A nanobody against a cold shock domain from Anaerolineae

A lone tryptophan sits on a strand of the target, a cold shock domain-containing protein from Anaerolineae, among other aromatic and basic residues. The binder is a nanobody, numbered sequentially along its chain. All structures, and all judgements of whether binding rises, falls or holds, are computed rather than measured.

Target sequence: MGQRYRSTVKWFSNLKGYGFLNPISDGGRDIIIHQREVRRDRPDEYVQFHEGDRVEFTLTETDKGLRALEVQRV

Starting binder: QVQLVESGGGLVQAGASLRLSCAASGSIDDSYINQFGWYRQAPGKQRELVAAIVDGDGYTNYADSVKGRFTISRDRAKNMVYLQMNSLKPEDTAVYYCNFAQYSPSSERESWGQGTQVTVSS

Predicted structure:
């Protein structure tokens, strides 16, 4: 279980299931968020996000940049 | 600009299968995050996600109503995206659209196909 971080949603397409979070720190990189990595109470639940929503997550590095895992609204 | 042309729709009986094809043309820049998807719109309803696949890393996303019945796939060599639709139900009746989306932190660029009709009779 990795360290948990917090940030806010920069933008998210609820139709497409993809978007970005703002960096954790000033000068940092934007963070990829995909609907598949979102934590759900039920398997069939669709969690929606909007700009400015606060989220908690773990981070991983990919060849496309930083990606959020186990994403939860807070 | 990526252009998309769908094919494979038609009229079928409940329980049948169909495979939709989406031919993509144009240059795809692998330095961006690229996603292909199938969306559908039934009369009087809003367009909804059916299935999407992130090009390269292969993450998929399915509507719960189609999980276990539909499969999205990508053939990068032929620049095709497919939707295999099994165990079709009347509620799957809709116009199905192929979508391409290219993401960066500051923007999204996308293309839509013209759509292909799928009609499932009971």
């Amino acid at each position: 279980m990795g360290q948990r971080y917090r940030s806010t949603v920069k933008w998210f397409s609820n139709l497409k299931g993809y978007g970005f979070l703002n960096p954790i720190s000033d000068g940092g990189r934007d963070i990829i968020i995909h609907q598949r990595e979102v934590r759900r109470d039920r398997p069939d639940e669709y969690v929606q996000f909007h700009e400015g929503d606060r989220v908690e997550f773990t981070l991983t590095e990919t060849d496309k940049g930083l990606r959020a895992l186990e994403v939860q609204r807070v | 600009q990526v252009q998309l042309v769908e094919s494979g729709g038609g009229l079928v009986q409940a329980g049948a299968s169909l495979r939709l094809s989406c031919a993509a043309s144009g240059s795809i820049d692998d330095s961006y995050i690229n996603q292909f998807g199938w969306y559908r719109q039934a009369p009087g309803k809003q367009r909804e996600l059916v299935a999407a696949i992130v090009d390269g890393d292969g993450y998929t996303n399915y509507a719960d109503s189609v999980k276990g019945r539909f499969t999205i796939s990508r053939d990068r060599a032929k620049n095709m995206v497919y939707l295999q639709m099994n165990s079709l139900k009347p509620e799957d009746t809709a116009v199905y659209y192929c979508n391409f989306a290219q993401y960066s932190p500051s923007s999204e660029r996308e293309s839509w196909g013209q759509g292909t009709q799928v009609t499932v009779s009971s």

The starting binder, the first parent sequence, has no reliably modelled pose. The first design changes asparagine 61 to glutamine in CDR2, with tyrosine 103 to glycine and proline 105 to tyrosine in CDR3. Predicted affinity diminishes, and no pose emerges to explain why.

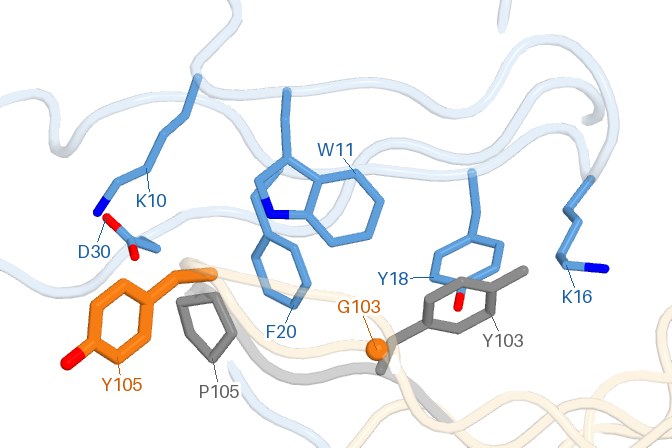
Proline 105 to tyrosine and tyrosine 103 to glycine near target Trp11, Tyr18 and Phe20, with old side chains gray, new ones orange and target residues blue. Here and below, any dashes link polar atoms that lie close in one sampled model; the discussion ignores those that don't recur across predictions.

Tyrosine 32 to lysine, placed in CDR1, leaves predicted binding about where it was. The pose remains uncertain, and the parent sequence stays.

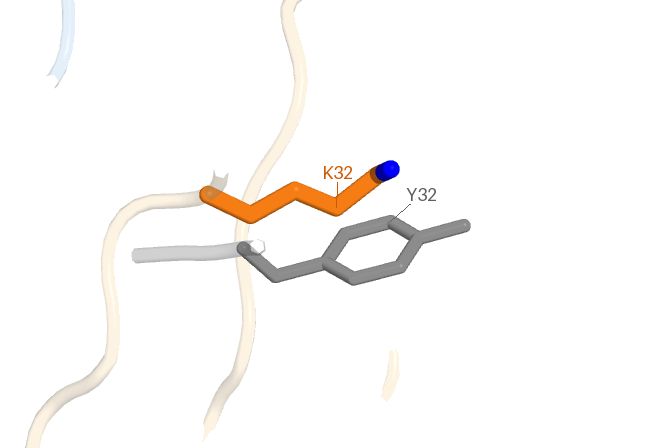
Tyrosine 32 to lysine, with no target residue close enough to draw.

The binder is next modified through tyrosine 59 to arginine in CDR2, with serine 107 to glycine and glutamate 108 to aspartate in CDR3. Its computed affinity falls, again without interpretable contacts.

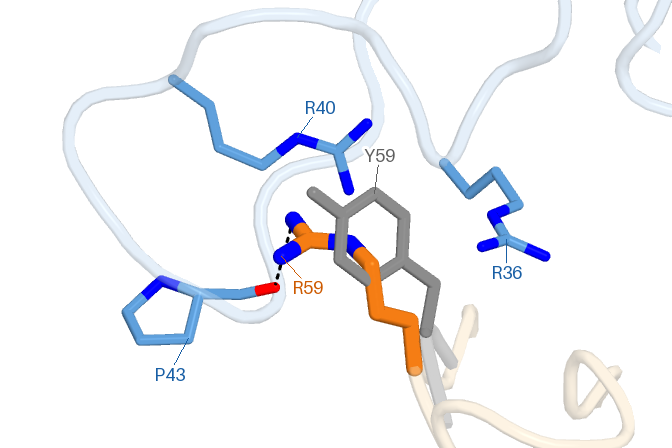
Tyrosine 59 to arginine near target Arg36 and Arg40, with the old binder laid onto the new pose.

With serine 104 to threonine in CDR3, predicted affinity improves, and the change is kept. A credible pose appears, with a backbone hydrogen bond between Thr104 and the target's Trp11. Threonine's branched side chain may favor a loop shape suited to this contact.

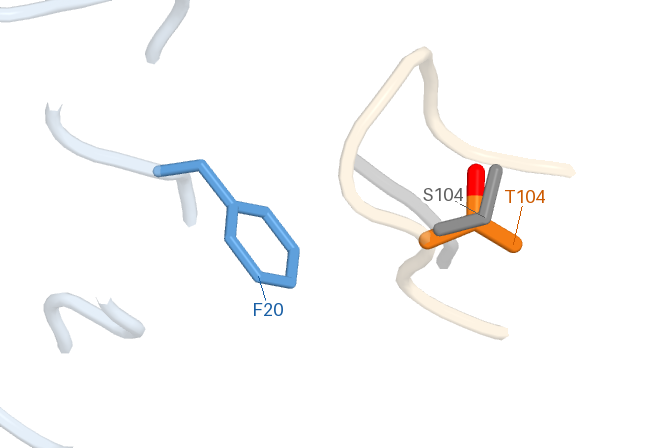
Serine 104 to threonine near target Phe20.

The next design combines tyrosine 32 to arginine, isoleucine 33 to threonine and threonine 104 to lysine. In the parent sequence, Tyr32 shares a backbone hydrogen bond with target Lys64, Ile33 rests against target Tyr18, Ile32 and Lys64, and Thr104 holds Trp11. Predicted binding shifts sharply downward and the pose is lost. Added positive charge and reduced hydrophobicity could both hurt on this basic, aromatic face.

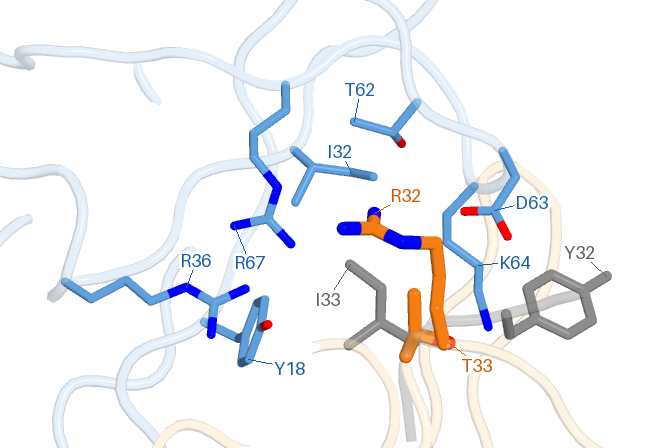
Isoleucine 33 to threonine and tyrosine 32 to arginine near target Tyr18, Ile32 and Lys64, with the variant laid onto the earlier pose.

Tyrosine 59 to arginine, now alone, replaces a ring lying against the target's His34 and Arg36. Computed affinity falls, and no dependable pose remains. Arginine probably gives up the ring's packing while bringing like charge toward Arg36.

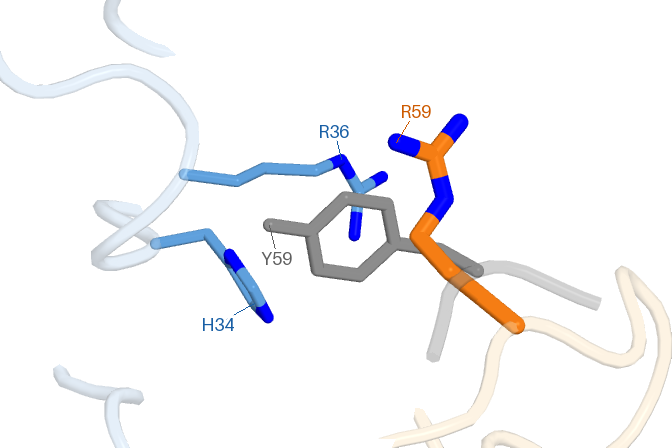
Tyrosine 59 to arginine beside target His34 and Arg36.

Valine 54 to aspartate alters a CDR2 residue that only grazes target Tyr18, His34 and Arg36. Predicted affinity improves, and this becomes the parent sequence. Asp54 packs against and hydrogen bonds to Tyr18, and forms a salt bridge with Arg36. These gains apparently outweigh a lost hydrogen bond from binder Gln35 to the backbone of target Lys16.

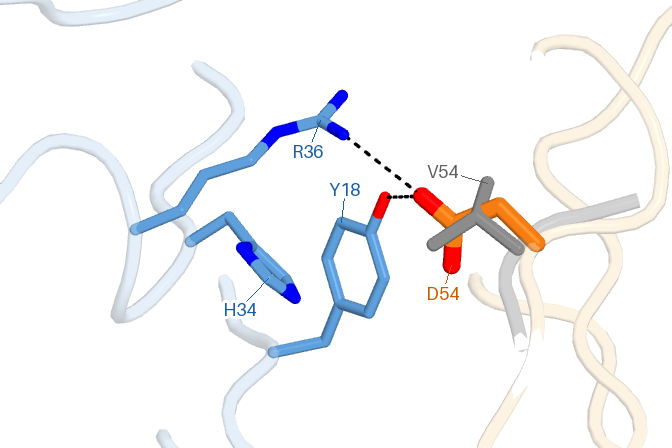
Valine 54 to aspartate among target Tyr18, His34 and Arg36.

Tyrosine 32 to proline, asparagine 99 to glutamine and tyrosine 103 to leucine follow together. The old residues respectively supply the backbone bond with target Lys64, a hydrogen bond to Lys16, and packing against Lys16 and Tyr18. Modelled binding shifts strongly for the worse. No trustworthy pose survives, and the cause cannot be assigned to one change.

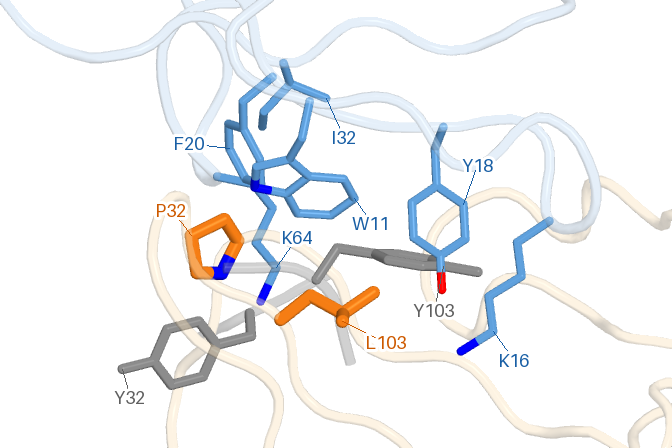
Tyrosine 103 to leucine and tyrosine 32 to proline near target Trp11, Tyr18 and Lys64.

Tyrosine 103 to leucine alone removes the ring lying against Lys16 and Tyr18, and predicted affinity falls. Leu103 touches target Tyr18 and Phe20, while binder Ile33 and Asp54 lose their hold on Tyr18. In this background, the leucine seems to disturb its neighbors' contacts.

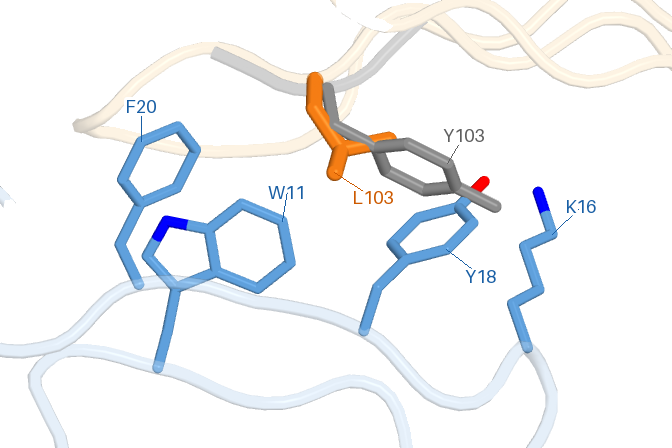
Tyrosine 103 to leucine among target Trp11, Lys16, Tyr18 and Phe20.

Tyrosine 103 to leucine is then joined by glutamine 35 to leucine, at a CDR1 position against target Tyr18, and serine 107 to glycine, at one brushing Trp11. Predicted affinity improves, and all three are carried forward. Leu35 covers Lys16 and Tyr18, Leu103 lies against Trp11 and Tyr18, and Gly107 still only brushes Trp11. Binder framework residues Tyr39 and Leu49 gain a hydrogen bond to Lys16 and packing against Leu15 respectively, although Asp54 loses its salt bridge and its packing against Tyr18. Since Leu103 alone was unfavorable, its companions evidently matter, perhaps by completing a hydrophobic patch around Tyr18.

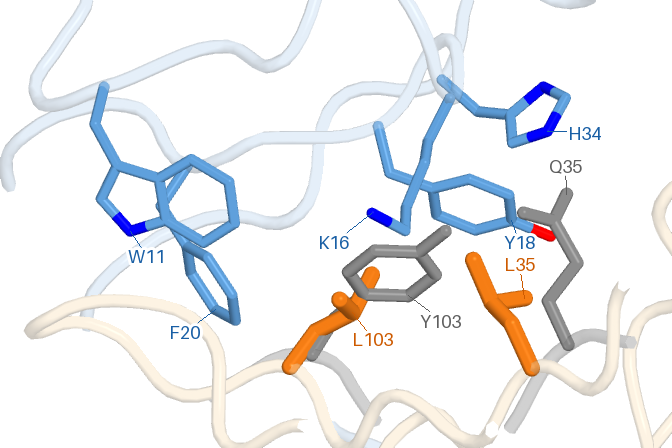
Tyrosine 103 to leucine and glutamine 35 to leucine near target Trp11, Lys16 and Tyr18.

Isoleucine 33 to valine, proline 105 to isoleucine and glycine 107 to alanine come next. Ile33 contacts target Tyr18, Ile32 and Lys64, and Gly107 skims Trp11. Pro105 shares a backbone hydrogen bond with Trp11 and rests on target Phe20 and Asp30. Computed binding shifts steeply downward. The pose moves: Val33 retains only Tyr18, Ile105 and Ala107 make glancing contacts away from Trp11, and binder Asp57 loses its salt bridge with Arg36. Losing proline's rigidity may contribute, though no design isolates it.

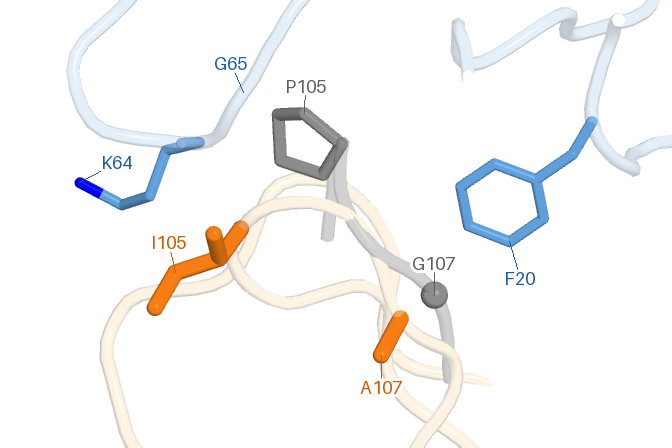
Proline 105 to isoleucine and glycine 107 to alanine near target Phe20, Lys64 and Gly65, with the old binder laid onto the new pose.

Isoleucine 33 to phenylalanine enlarges the side chain touching the target's Tyr18, Ile32 and Lys64, and predicted affinity falls greatly. Phe33 keeps the latter two and reaches Arg67, but leaves Tyr18. The ring is probably a poor fit for the space beside that tyrosine.

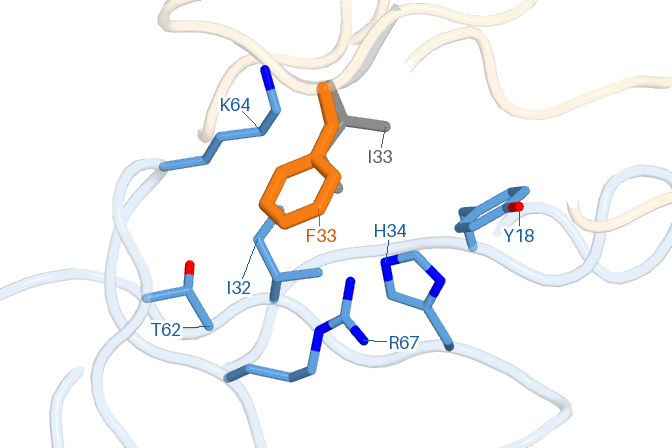
Isoleucine 33 to phenylalanine among target Tyr18, Ile32, Lys64 and Arg67.

Another design makes three changes: aspartate 57 to glutamate, asparagine 61 to glutamate and threonine 104 to aspartate. The old residues respectively pair with target Arg36, graze Leu15 and bond with Trp11. Predicted affinity diminishes. Asp104 preserves the backbone bond, and Glu61 merely skims His34 and Arg36. Glu57 trades Arg36 for Arg67 and approaches the like charge of target Asp63, while the binder's Tyr39, Leu49 and Tyr59 each lose a contact. Acidic groups appear to need precise placement.

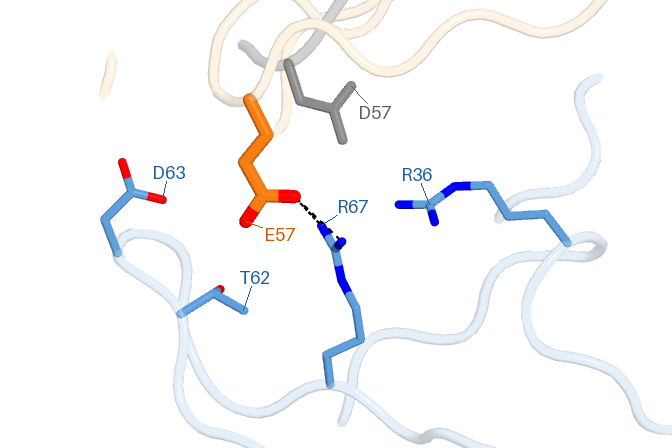
Aspartate 57 to glutamate near target Arg36, Asp63 and Arg67.

Tyrosine 32 to proline and asparagine 99 to glutamine return, with glutamine 102 to glutamate. Tyr32 has its backbone bond with target Lys64, Asn99 now only grazes Lys16, and Gln102 has no lasting contact. Modelled binding shifts favorably, giving a new parent sequence. Binder Pro32 and Ile33 both settle against Phe20, and binder Asp30 exchanges a backbone bond with Lys64 for a salt bridge. Gln99 and Glu102 add no contacts, so CDR1 is the likeliest source of the gain. The earlier loss with Pro32 and Gln99 suggests that their effect depends on the surrounding sequence.

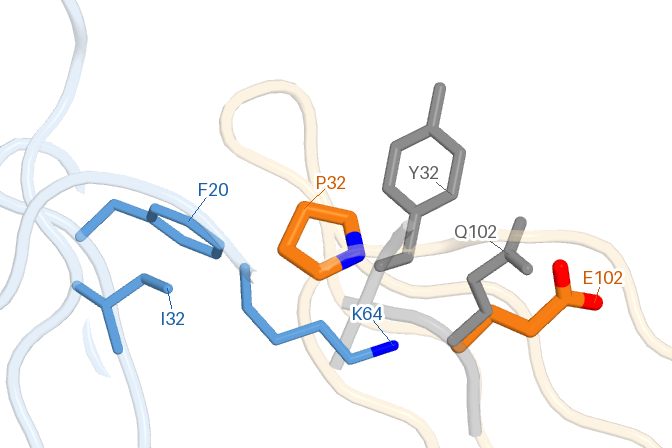
Tyrosine 32 to proline and glutamine 102 to glutamate, with target Phe20, Ile32 and Lys64.

Through glycine 107 to threonine, the binder gains a side chain where it skims target Trp11, and its predicted affinity falls. Thr107 touches Trp11 just as lightly, so the contacts offer no explanation. Glycine's backbone freedom may suit this loop.

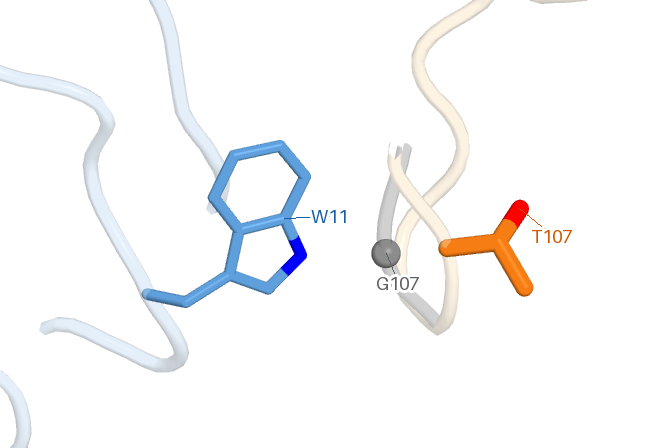
Glycine 107 to threonine beside target Trp11.

Proline 32 to tyrosine, leucine 103 to tyrosine and threonine 104 to serine restore three starting residues. In the parent sequence, these positions respectively contact target Phe20, pack against Trp11 and Tyr18, and bond with Trp11. Predicted affinity is greatly diminished. Tyr103 touches Trp11, Lys16 and Tyr18, and Ser104 keeps the backbone bond. Tyr32 regains its bond with Lys64, but CDR1 loses its Phe20 packing and its salt bridge, and Leu35 leaves Lys16. Those losses plausibly contribute, although the changes cannot be separated.

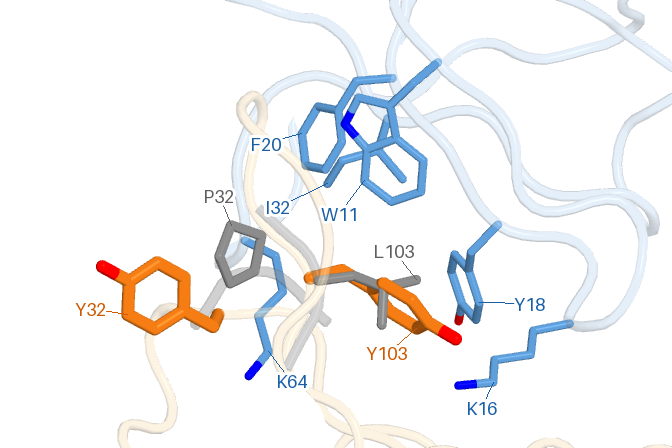
Leucine 103 to tyrosine and proline 32 to tyrosine near target Trp11, Tyr18, Phe20 and Lys64.

The best design overall therefore carries Pro32, Leu35, Asp54, Gln99, Glu102, Leu103, Thr104 and Gly107. It has a confidently modelled interface and is predicted to bind far better than the starting binder.

Final binder: QVQLVESGGGLVQAGASLRLSCAASGSIDDSPINLFGWYRQAPGKQRELVAAIDDGDGYTNYADSVKGRFTISRDRAKNMVYLQMNSLKPEDTAVYYCQFAELTPSGERESWGQGTQVTVSS

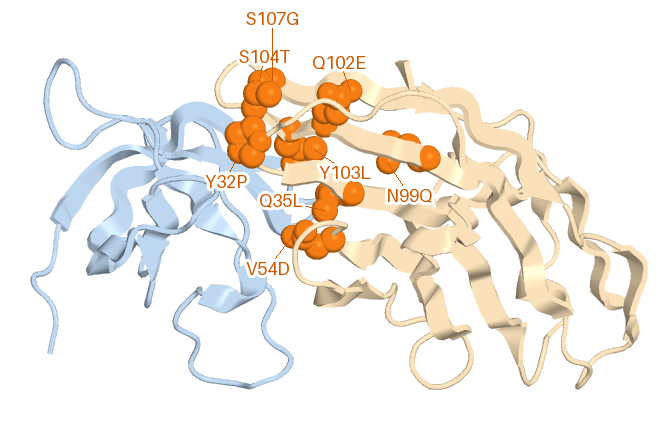
The final complex, with the target pale blue, the binder pale orange and side chains that differ from the start as orange spheres.

The predictions favor compact hydrophobic side chains over the target's aromatic residues: binder Pro32, Ile33 and Pro105 on Phe20, Ile33, Leu35 and Leu103 on Tyr18, and Leu103 on Trp11. Thr104 and Pro105 hold Trp11 through backbone hydrogen bonds, with glycine preferred to threonine at position 107. Around this core, binder Asp54 hydrogen bonds to Tyr18, Tyr59 lies against His34 and Arg36, and Tyr39 and Leu49 cover Leu15. Acidic binder residues meet the basic rim, Asp30 pairing with Lys64, Asp57 with Arg36, and Glu108 and Glu110 with Lys16. The predictions disfavor arginine at binder position 59, phenylalanine at 33 and leucine at 103 without its accompanying changes. Less directly, they argue against combinations that displace Pro105 or bring an acid near the target's Asp63.